# Redesigning a minibinder against a Herbiconiux metallo-endopeptidase

The starting design was an 81-residue helical minibinder, set against an ImmA/IrrE family metallo-endopeptidase from Herbiconiux, possibly a single domain of it. Structures and effects on binding all came from computational prediction, and none was measured.

Target sequence: MRELLGEALRLGIRIHLAHLDEVEEGLLGFYDHDDSAIYVEIGLTRAERHEVIAHELGHAKYCHTCDSEVGERQANAFAASILVNPEVYARAEAISYDLDFIAEELDVTRQVVIDYQRYCLERIGNVTYVKPKMGAGQWIARHAHA

Starting binder: NLSIEELEDPDDYLEFFLMILMQLANIDDDSLIRRAAPIFARIDEDDREDIKEMVDEVEDEDIRENLKKKLKKIEKLAALQ

Folding the sequences together gives this model.
């Protein structure tokens, strides 16, 4: 949470909670590029709200102006990278590989855990690595789990 | 019509305060500032220091200075609570 909202604040991006379901059924959030603001459905759980904010912040950070499959993957990868602490993830996974267990331990959605495993981790031989964040330039090693 | 100021029982006072503070970046809204003060008063001292550090890291100088000014006003009001 602090890393997520700290990044939004650092960039001057505002966050509004609203009843988006009254505007469009199923709308959970969006980024208004002209206003530099994220709008999020007020009825979400804390973990869901953070997922939506992080996803929209990804669109804001990478300047996605139209829907694209690549842009959605970038936003999801960004969201997982900012919401998941690699050390906390590693400790949770060492207890159980169950996605719902890991999600609960990290206070994130199941989908964020899936995205973290898909986009933020890479297996090379018997070692699992945390991929560099954009601009970091270095692999962060994680230990293999059994 | 529904804004962060209509939340009656926030599940995280730090998160809620940060969202209010972000809204105040470009808006002089004394009502929102007055509502932010009791929320800030419920935030512990370590988290209040984190807020100050976060404001210092704002990239845009005009936004950063405006937020510093508004944060000080909120702190003064919170101390009167």
């Amino acid at each position: 949470m602090r890393e997520l909202l700290g990044e939004a604040l650092r960039l001057g991006i505002r966050i509004h909670l609203a009843h988006l379901d009254e505007v469009e059924e199923g709308l959970l959030g969006f980024y208004d590029h002209d206003d530099s603001a994220i709008y999020v459905e007020i009825g979400l759980t804390r973990a869901e709200r953070h997922e939506v904010i992080a996803h929209e912040l990804g669109h804001a950070k990478y300047c996605h102006t139209c829907d694209s499959e690549v842009g959605e993957r970038q936003a999801n990868a960004f969201a997982a990278s900012i919401l998941v602490n690699p050390e906390v993830y590693a400790r949770a996974e060492a207890i159980s590989y169950d996605l719902d267990f890991i999600a609960e331990e990290l206070d994130v959605t199941r989908q964020v855990v899936i995205d973290y495993q898909r986009y933020c981790l890479e297996r090379i031989g018997n070692v699992t690595y945390v991929k560099p964040k954009m601009g970091a330039g270095q692999w962060i090693a994680r230990h293999a789990h059994a | 019509n529904l804004s962060i100021e209509e939340l009656e029982d926030p599940d995280d006072y730090l998160e809620f305060f940060l969202m209010i503070l972000m809204q105040l970046a470009n808006i002089d809204d004394d009502s929102l500032i007055r509502r932010a003060a009791p929320i800030f008063a419920r935030i512990d001292e370590d988290d209040r220091e984190d807020i100050k550090e976060m404001v210092d890291e704002v990239e845009d100088e005009d936004i950063r200075e405006n937020l510093k000014k508004k944060l000080k006003k909120i702190e003064k009001l919170a101390a009167l609570q």

The binder's first helix lay across the target's N-terminal helix and a neighbouring strand, with Leu14, Leu18, Met19 and Met22 supplying nonpolar contacts. Acidic residues on its first and third helices, and in the loop after the third, paired with target arginines.

## 1. Positions 18 and 54

Leucine 18 to arginine, in the first helix, came with methionine 54 to tyrosine, in the third. The old residues had rested on target Leu5 and Arg2, respectively.

The result was a large predicted loss, with no reliable placement of the binder. A charge against a nonpolar surface may have been costly, as may the bulky ring.

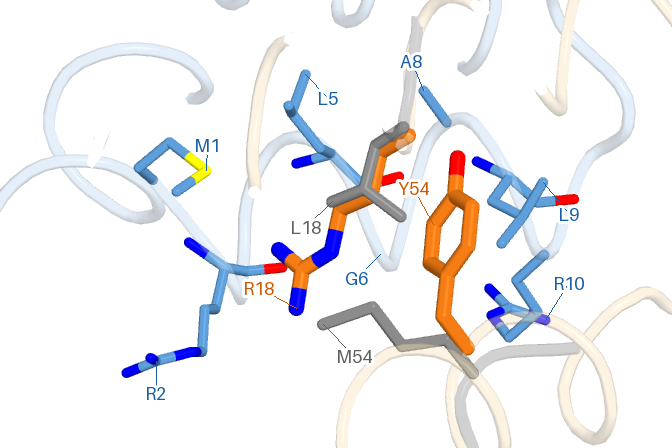
Leucine 18 to arginine and methionine 54 to tyrosine, overlaid on the earlier pose near target Arg2, Leu5 and Leu9, with old side chains gray, new ones orange and target residues blue. Each close-up shows one of several predicted models, with close polar atoms joined by dashes; the discussion ignores those that don't recur across predictions.

## 2. Positions 2, 15, 22 and 54

The changes were leucine 2 to tryptophan, glutamate 15 to valine, methionine 22 to tyrosine and methionine 54 to alanine. Leu2 had grazed the target, Glu15 had bonded to its Arg46, Arg49 and His50, Met22 had sat between its helix and strand, and Met54 had touched its Arg2.

Predicted affinity was far lower, and no convincing complex emerged. Removing Glu15's polar bonds was one plausible cause among several.

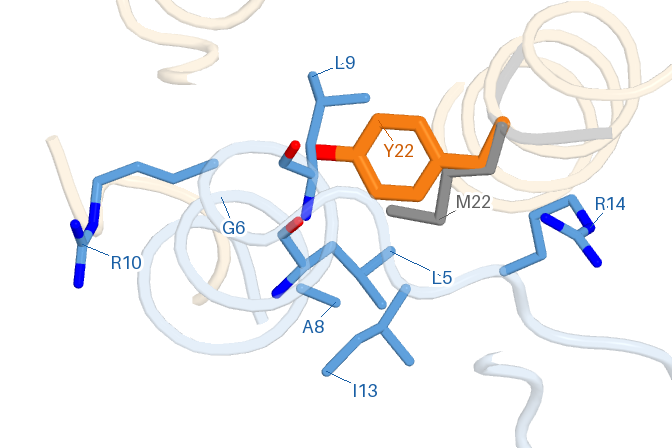
Methionine 22 to tyrosine, overlaid on the earlier pose beside target Leu5, Leu9 and Arg14.

## 3. Positions 18 and 54

This variant combined leucine 18 to phenylalanine with methionine 54 to serine, again altering the contacts with target Leu5 and Arg2.

It was expected to be a much weaker binder. Phe18 reached target Leu9 as well as Leu5, but Ser54 hardly met the target, and the Glu15 and Asp47 salt bridges to target Arg46 and Arg2 disappeared. Serine was probably too short to replace methionine, though the ring may also have shifted the fit.

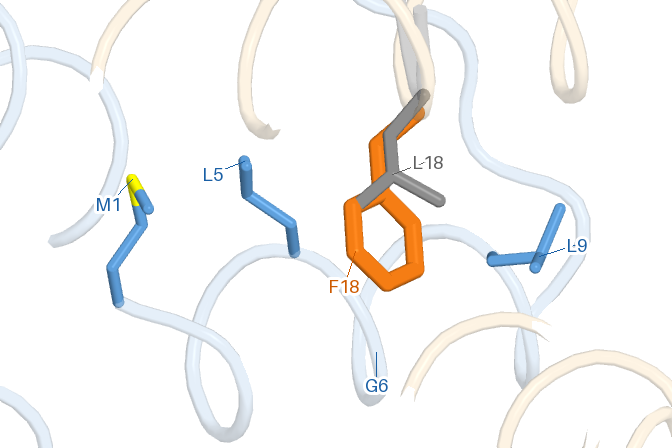
Leucine 18 to phenylalanine, with target Leu5 and Leu9.

## 4. Positions 12, 18, 22 and 57

Here the changes were aspartate 12 to glutamate, leucine 18 to methionine, methionine 22 to threonine and glutamate 57 to arginine. Asp12 had paired with target Arg46, Leu18 and Met22 had shared target Leu5, and Glu57 had brushed target Arg10.

Together they gave a predicted gain and became the best design so far. Met18 spanned target Leu5 and Leu9, while Thr22 hydrogen-bonded to the backbone of target Ile15. Glu12 and Arg57 made little contact. Threonine's small polar side chain plausibly suited the strand edge, although its contribution was not isolated.

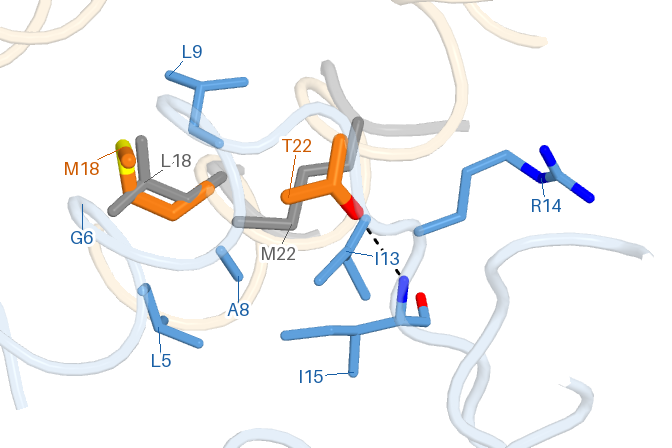
Methionine 22 to threonine and leucine 18 to methionine, with target Leu5, Leu9, Arg14 and Ile15.

## 5. Positions 9, 14, 16 and 19

Aspartate 9 to asparagine accompanied leucine 14 to methionine, phenylalanine 16 to tyrosine and methionine 19 to arginine. In the best design so far, Asp9 had paired with target Arg46, Leu14 had touched target Met1 and Arg2, and Phe16 and Met19 had both met target Leu17.

The set was predicted to weaken binding. Met14 kept the old contacts, but Asn9 and Tyr16 made no lasting ones. Arg19 lay close to target Arg49, so repulsion may have compounded the missing salt bridge.

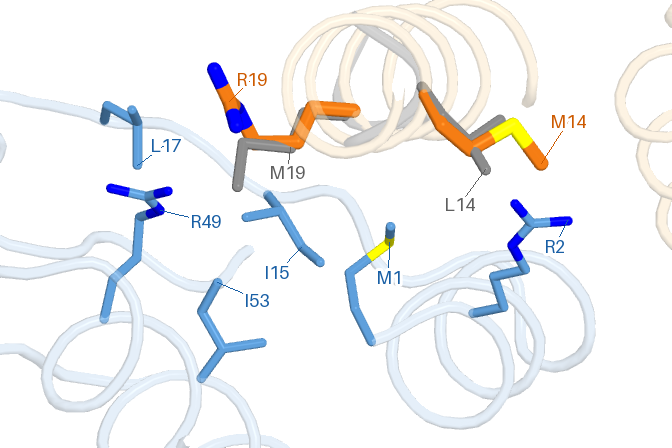
Methionine 19 to arginine and leucine 14 to methionine, with target Met1, Arg2, Leu17 and Arg49.

## 6. Positions 16, 23, 58 and 59

This variant carried phenylalanine 16 to tryptophan, glutamine 23 to arginine, valine 58 to tyrosine and glutamate 59 to methionine. The old residues had engaged the target's Leu17, Ile15 backbone, Leu9 and Arg10, respectively.

Predicted affinity was lower. Tyr58 gained a hydrogen bond to the backbone of target Leu9, but Arg23 lost the one to Ile15, and Trp16 and Met59 disengaged. Giving up Glu59's charge pair and backbone bond probably contributed.

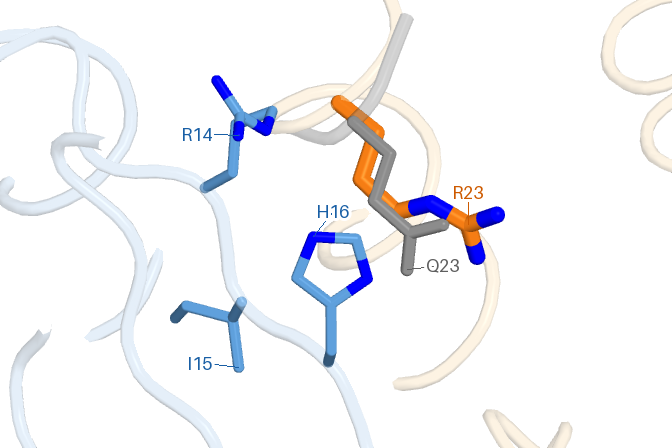
Glutamine 23 to arginine, with target Arg14, Ile15 and His16.

## 7. Positions 9 and 54

Aspartate 9 to leucine was paired with methionine 54 to phenylalanine. Asp9 had bridged to target Arg46, and Met54 had lain against target Arg2.

A large predicted loss followed. Phe54 touched target Arg2, Glu3 and Gly6, but Leu9 made no stable contact and Leu14 left target Met1. The lost charge pair or a rigid ring wedged between the helices could have been responsible.

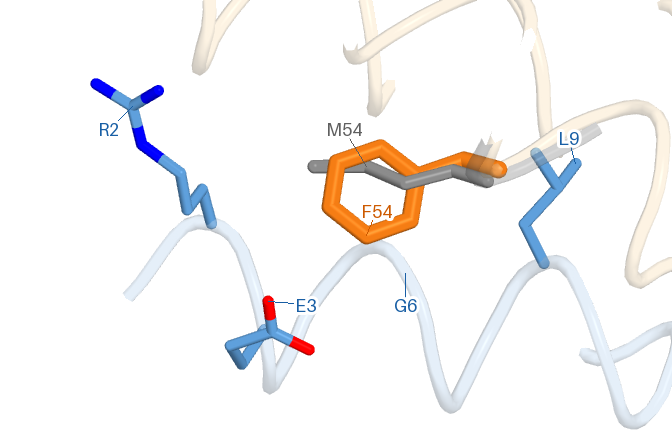
Methionine 54 to phenylalanine, with target Arg2, Glu3 and Gly6.

## 8. Positions 4, 14, 26 and 57

The changes were isoleucine 4 to valine, leucine 14 to phenylalanine, asparagine 26 to aspartate and arginine 57 to serine. Only Leu14, against target Met1 and Arg2, had made substantial contact.

This variant was expected to bind much more weakly. Asp26 and Glu12 formed salt bridges with target Arg14 and Arg49, but Phe14 missed target Met1, and Glu59 lost its backbone bond to target Arg10. The new charge pairs apparently could not offset a poorer fit.

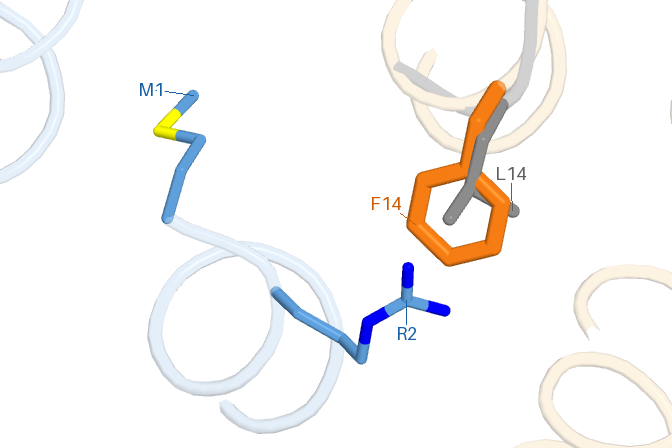
Leucine 14 to phenylalanine, with target Met1 and Arg2.

## 9. Positions 9, 15, 55 and 57

Aspartate 9 to glutamine and glutamate 15 to methionine joined valine 55 to asparagine and arginine 57 to methionine. Asp9 had bonded to target Arg46, and Glu15 to target Arg49 and His50; the others had been marginal.

Predicted affinity fell sharply. Met15 packed broadly, reaching target Ile53, but lacked glutamate's polar bonds, which Glu12 took over. Gln9 only skimmed target Arg46, and Asp47's salt bridge and Glu59's backbone bond also went. Nonpolar packing seemed a poor substitute for the acid at 15.

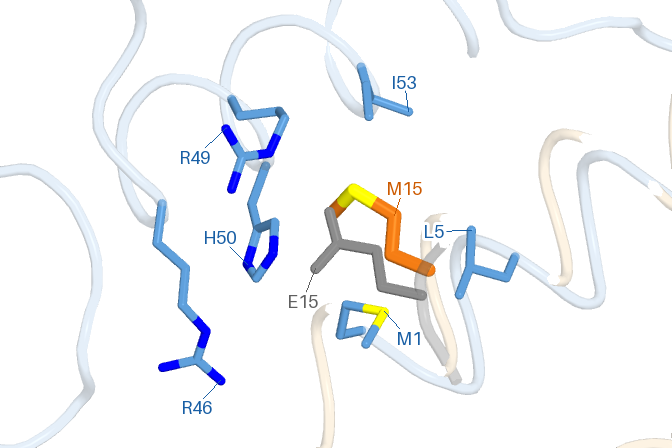
Glutamate 15 to methionine, with target Leu5, Arg49, His50 and Ile53.

## 10. Positions 10 and 50

Proline 10 to glycine came with aspartate 50 to leucine. Pro10, early in the first helix, had no persistent target contact, while Asp50 had paired with target Arg2.

The pair was predicted to strengthen binding and was carried forward as the best design so far. Leu50 lay against target Arg2, and Asp11 now paired with that arginine and touched target Met1. Leucine may have suited arginine's aliphatic stem, while glycine may have let Asp11 move into reach.

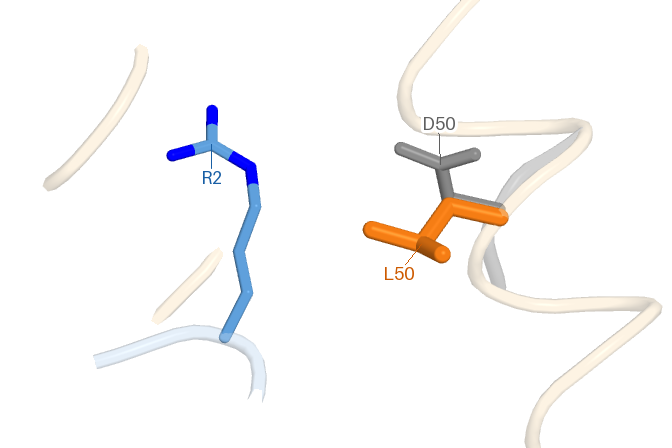
Aspartate 50 to leucine, with target Arg2.

## 11. Positions 2 and 11

The next variant made leucine 2 to alanine and aspartate 11 to glutamate. Leu2 had touched target Leu17, and Asp11 had engaged target Met1 and Arg2.

Predicted affinity was essentially unchanged, so neither was kept. Glu11 preserved the salt bridge, while the contacts with target Met1 and Leu17 lapsed, suggesting that these two were dispensable.

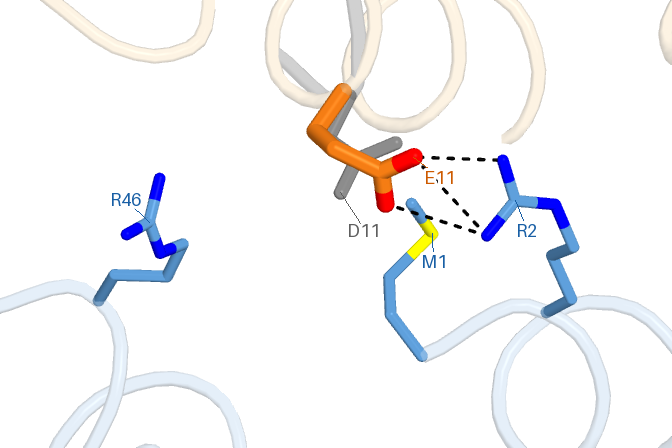
Aspartate 11 to glutamate, with target Met1, Arg2 and Arg46.

## 12. Positions 15 and 50

Glutamate 15 to tryptophan was combined with leucine 50 to lysine. Glu15 had bonded to target Arg49 and His50, and Leu50 had rested on target Arg2.

The predicted loss was large, and the binder's position became uncertain. Tryptophan probably crowded a polar site, while lysine would have faced a like charge.

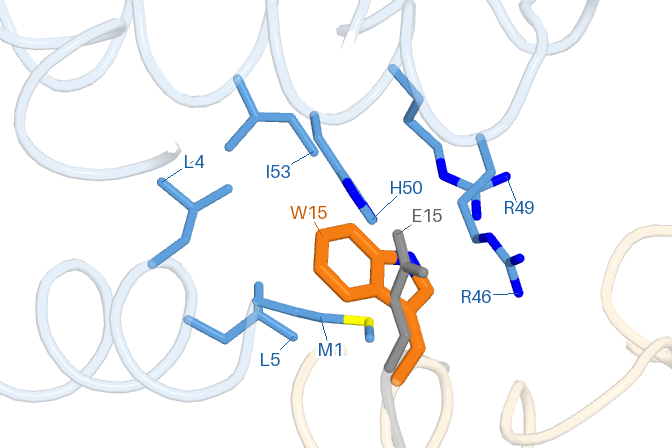
Glutamate 15 to tryptophan, with target Leu5, Arg46, Arg49 and His50.

## 13. Positions 12, 15, 50 and 57

This variant had glutamate 12 to aspartate, glutamate 15 to aspartate, leucine 50 to serine and arginine 57 to lysine. Glu12 had paired with target Arg46, Glu15 with Arg49, and Leu50 had covered target Arg2; Arg57 had been peripheral.

It was expected to be a far weaker binder. Both new aspartates paired with target Arg49, and Asp15 kept the bond to His50. However, Asp11 and Asp15 no longer touched target Met1, Ser50 scarcely reached Arg2, and Glu59's backbone bond vanished. Charges were conserved, so lost reach and packing were likelier causes.

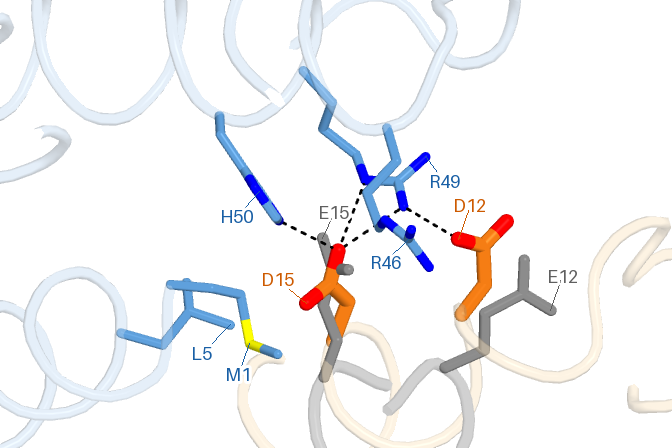
Glutamate 15 to aspartate and glutamate 12 to aspartate, with target Arg46, Arg49 and His50.

## 14. Positions 18, 23, 57 and 66

Methionine 18 to leucine and glutamine 23 to histidine accompanied arginine 57 to glutamate and asparagine 66 to serine. Met18 had spanned target Leu5 and Leu9, and Gln23 had bonded to the target's Ile15 backbone; the others had made little or no contact.

There was no appreciable predicted difference, and the best design so far stood. Leu18 touched only target Leu5, and His23 preserved the hydrogen bond. Restoring the starting residues at 18 and 57 thus appeared to cost little.

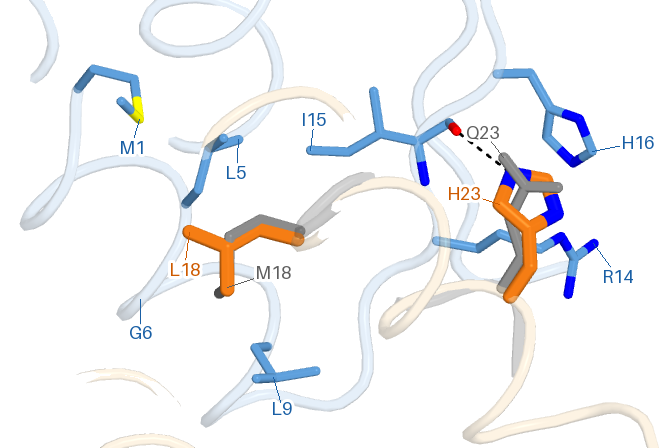
Glutamine 23 to histidine and methionine 18 to leucine, with target Leu5, Leu9, Ile15 and His16.

## 15. Positions 2, 18, 21 and 59

The changes were leucine 2 to phenylalanine, methionine 18 to glutamine, leucine 21 to alanine and glutamate 59 to arginine. Leu2 had touched target Leu17, Met18 and Leu21 had covered target Leu9, and Glu59 had held target Arg10.

Predicted affinity was much lower, with no trustworthy binding arrangement. The variant likely thinned the nonpolar patch while setting arginine against arginine.

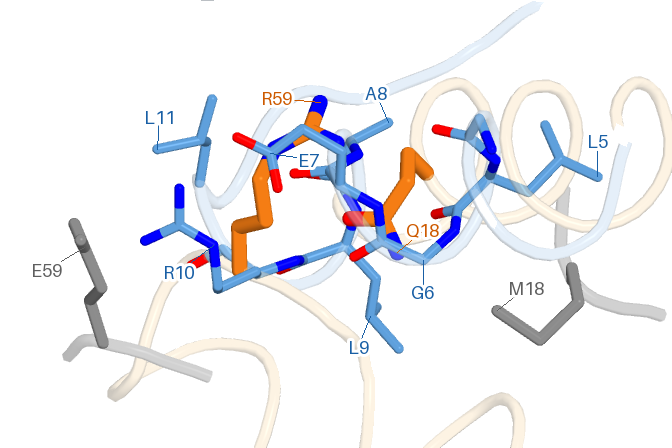
Glutamate 59 to arginine and methionine 18 to glutamine, overlaid on the earlier pose near target Leu5, Leu9 and Arg10.

## 16. Positions 15 and 23

Glutamate 15 to lysine came with glutamine 23 to alanine. Glu15 had bonded to target Arg49 and His50, and Gln23 to the target's Ile15 backbone.

These were predicted to weaken binding greatly, leaving no dependable pose. Lysine would have brought positive charge to an already basic site, and alanine could not supply the side-chain hydrogen bond.

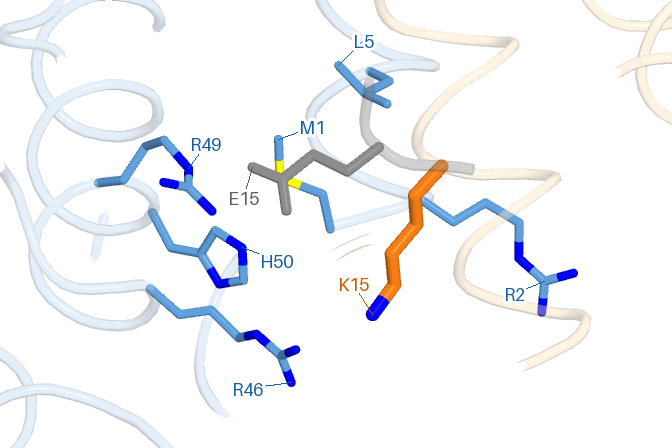
Glutamate 15 to lysine, with target Arg46, Arg49 and His50.

## The final design

Variant 10 was the best overall, with a confidently modelled interface and higher predicted affinity than the start. It carried Gly10, Glu12, Met18, Thr22, Leu50 and Arg57.

Final binder: NLSIEELEDGDEYLEFFMMILTQLANIDDDSLIRRAAPIFARIDEDDRELIKEMVDRVEDEDIRENLKKKLKKIEKLAALQ

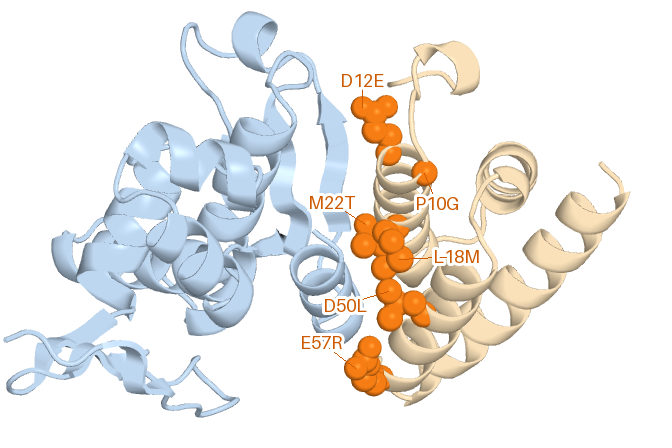
The whole final complex, with the target pale blue, the binder pale orange and side chains that differ from the start as orange spheres.

## What this target wants

The predictions favored a nonpolar centre bordered by acids, though changes always came in groups, leaving individual roles inferred. Binder positions 14, 18, 19, 21 and 58 suited aliphatic or methionine side chains against target Met1, Leu5, Leu9 and Leu17. Leu50 and Met54 covered target Arg2, while Thr22 and glutamine or histidine at 23 bonded to the target's strand edge.

Among the acids, Glu15 stood out, facing target Arg49 and His50: every variant replacing it, even with aspartate, gave a large predicted loss. The same was true of Met54. The favored design also set Asp9 and Glu12 against target Arg46, Asp11 and Asp47 against Arg2, and Glu59 against Arg10.

The predictions argued against positive charges facing those arginines, aromatic rings at 14, 18 or 54, polar residues at 18, and very small side chains at 50 or 54.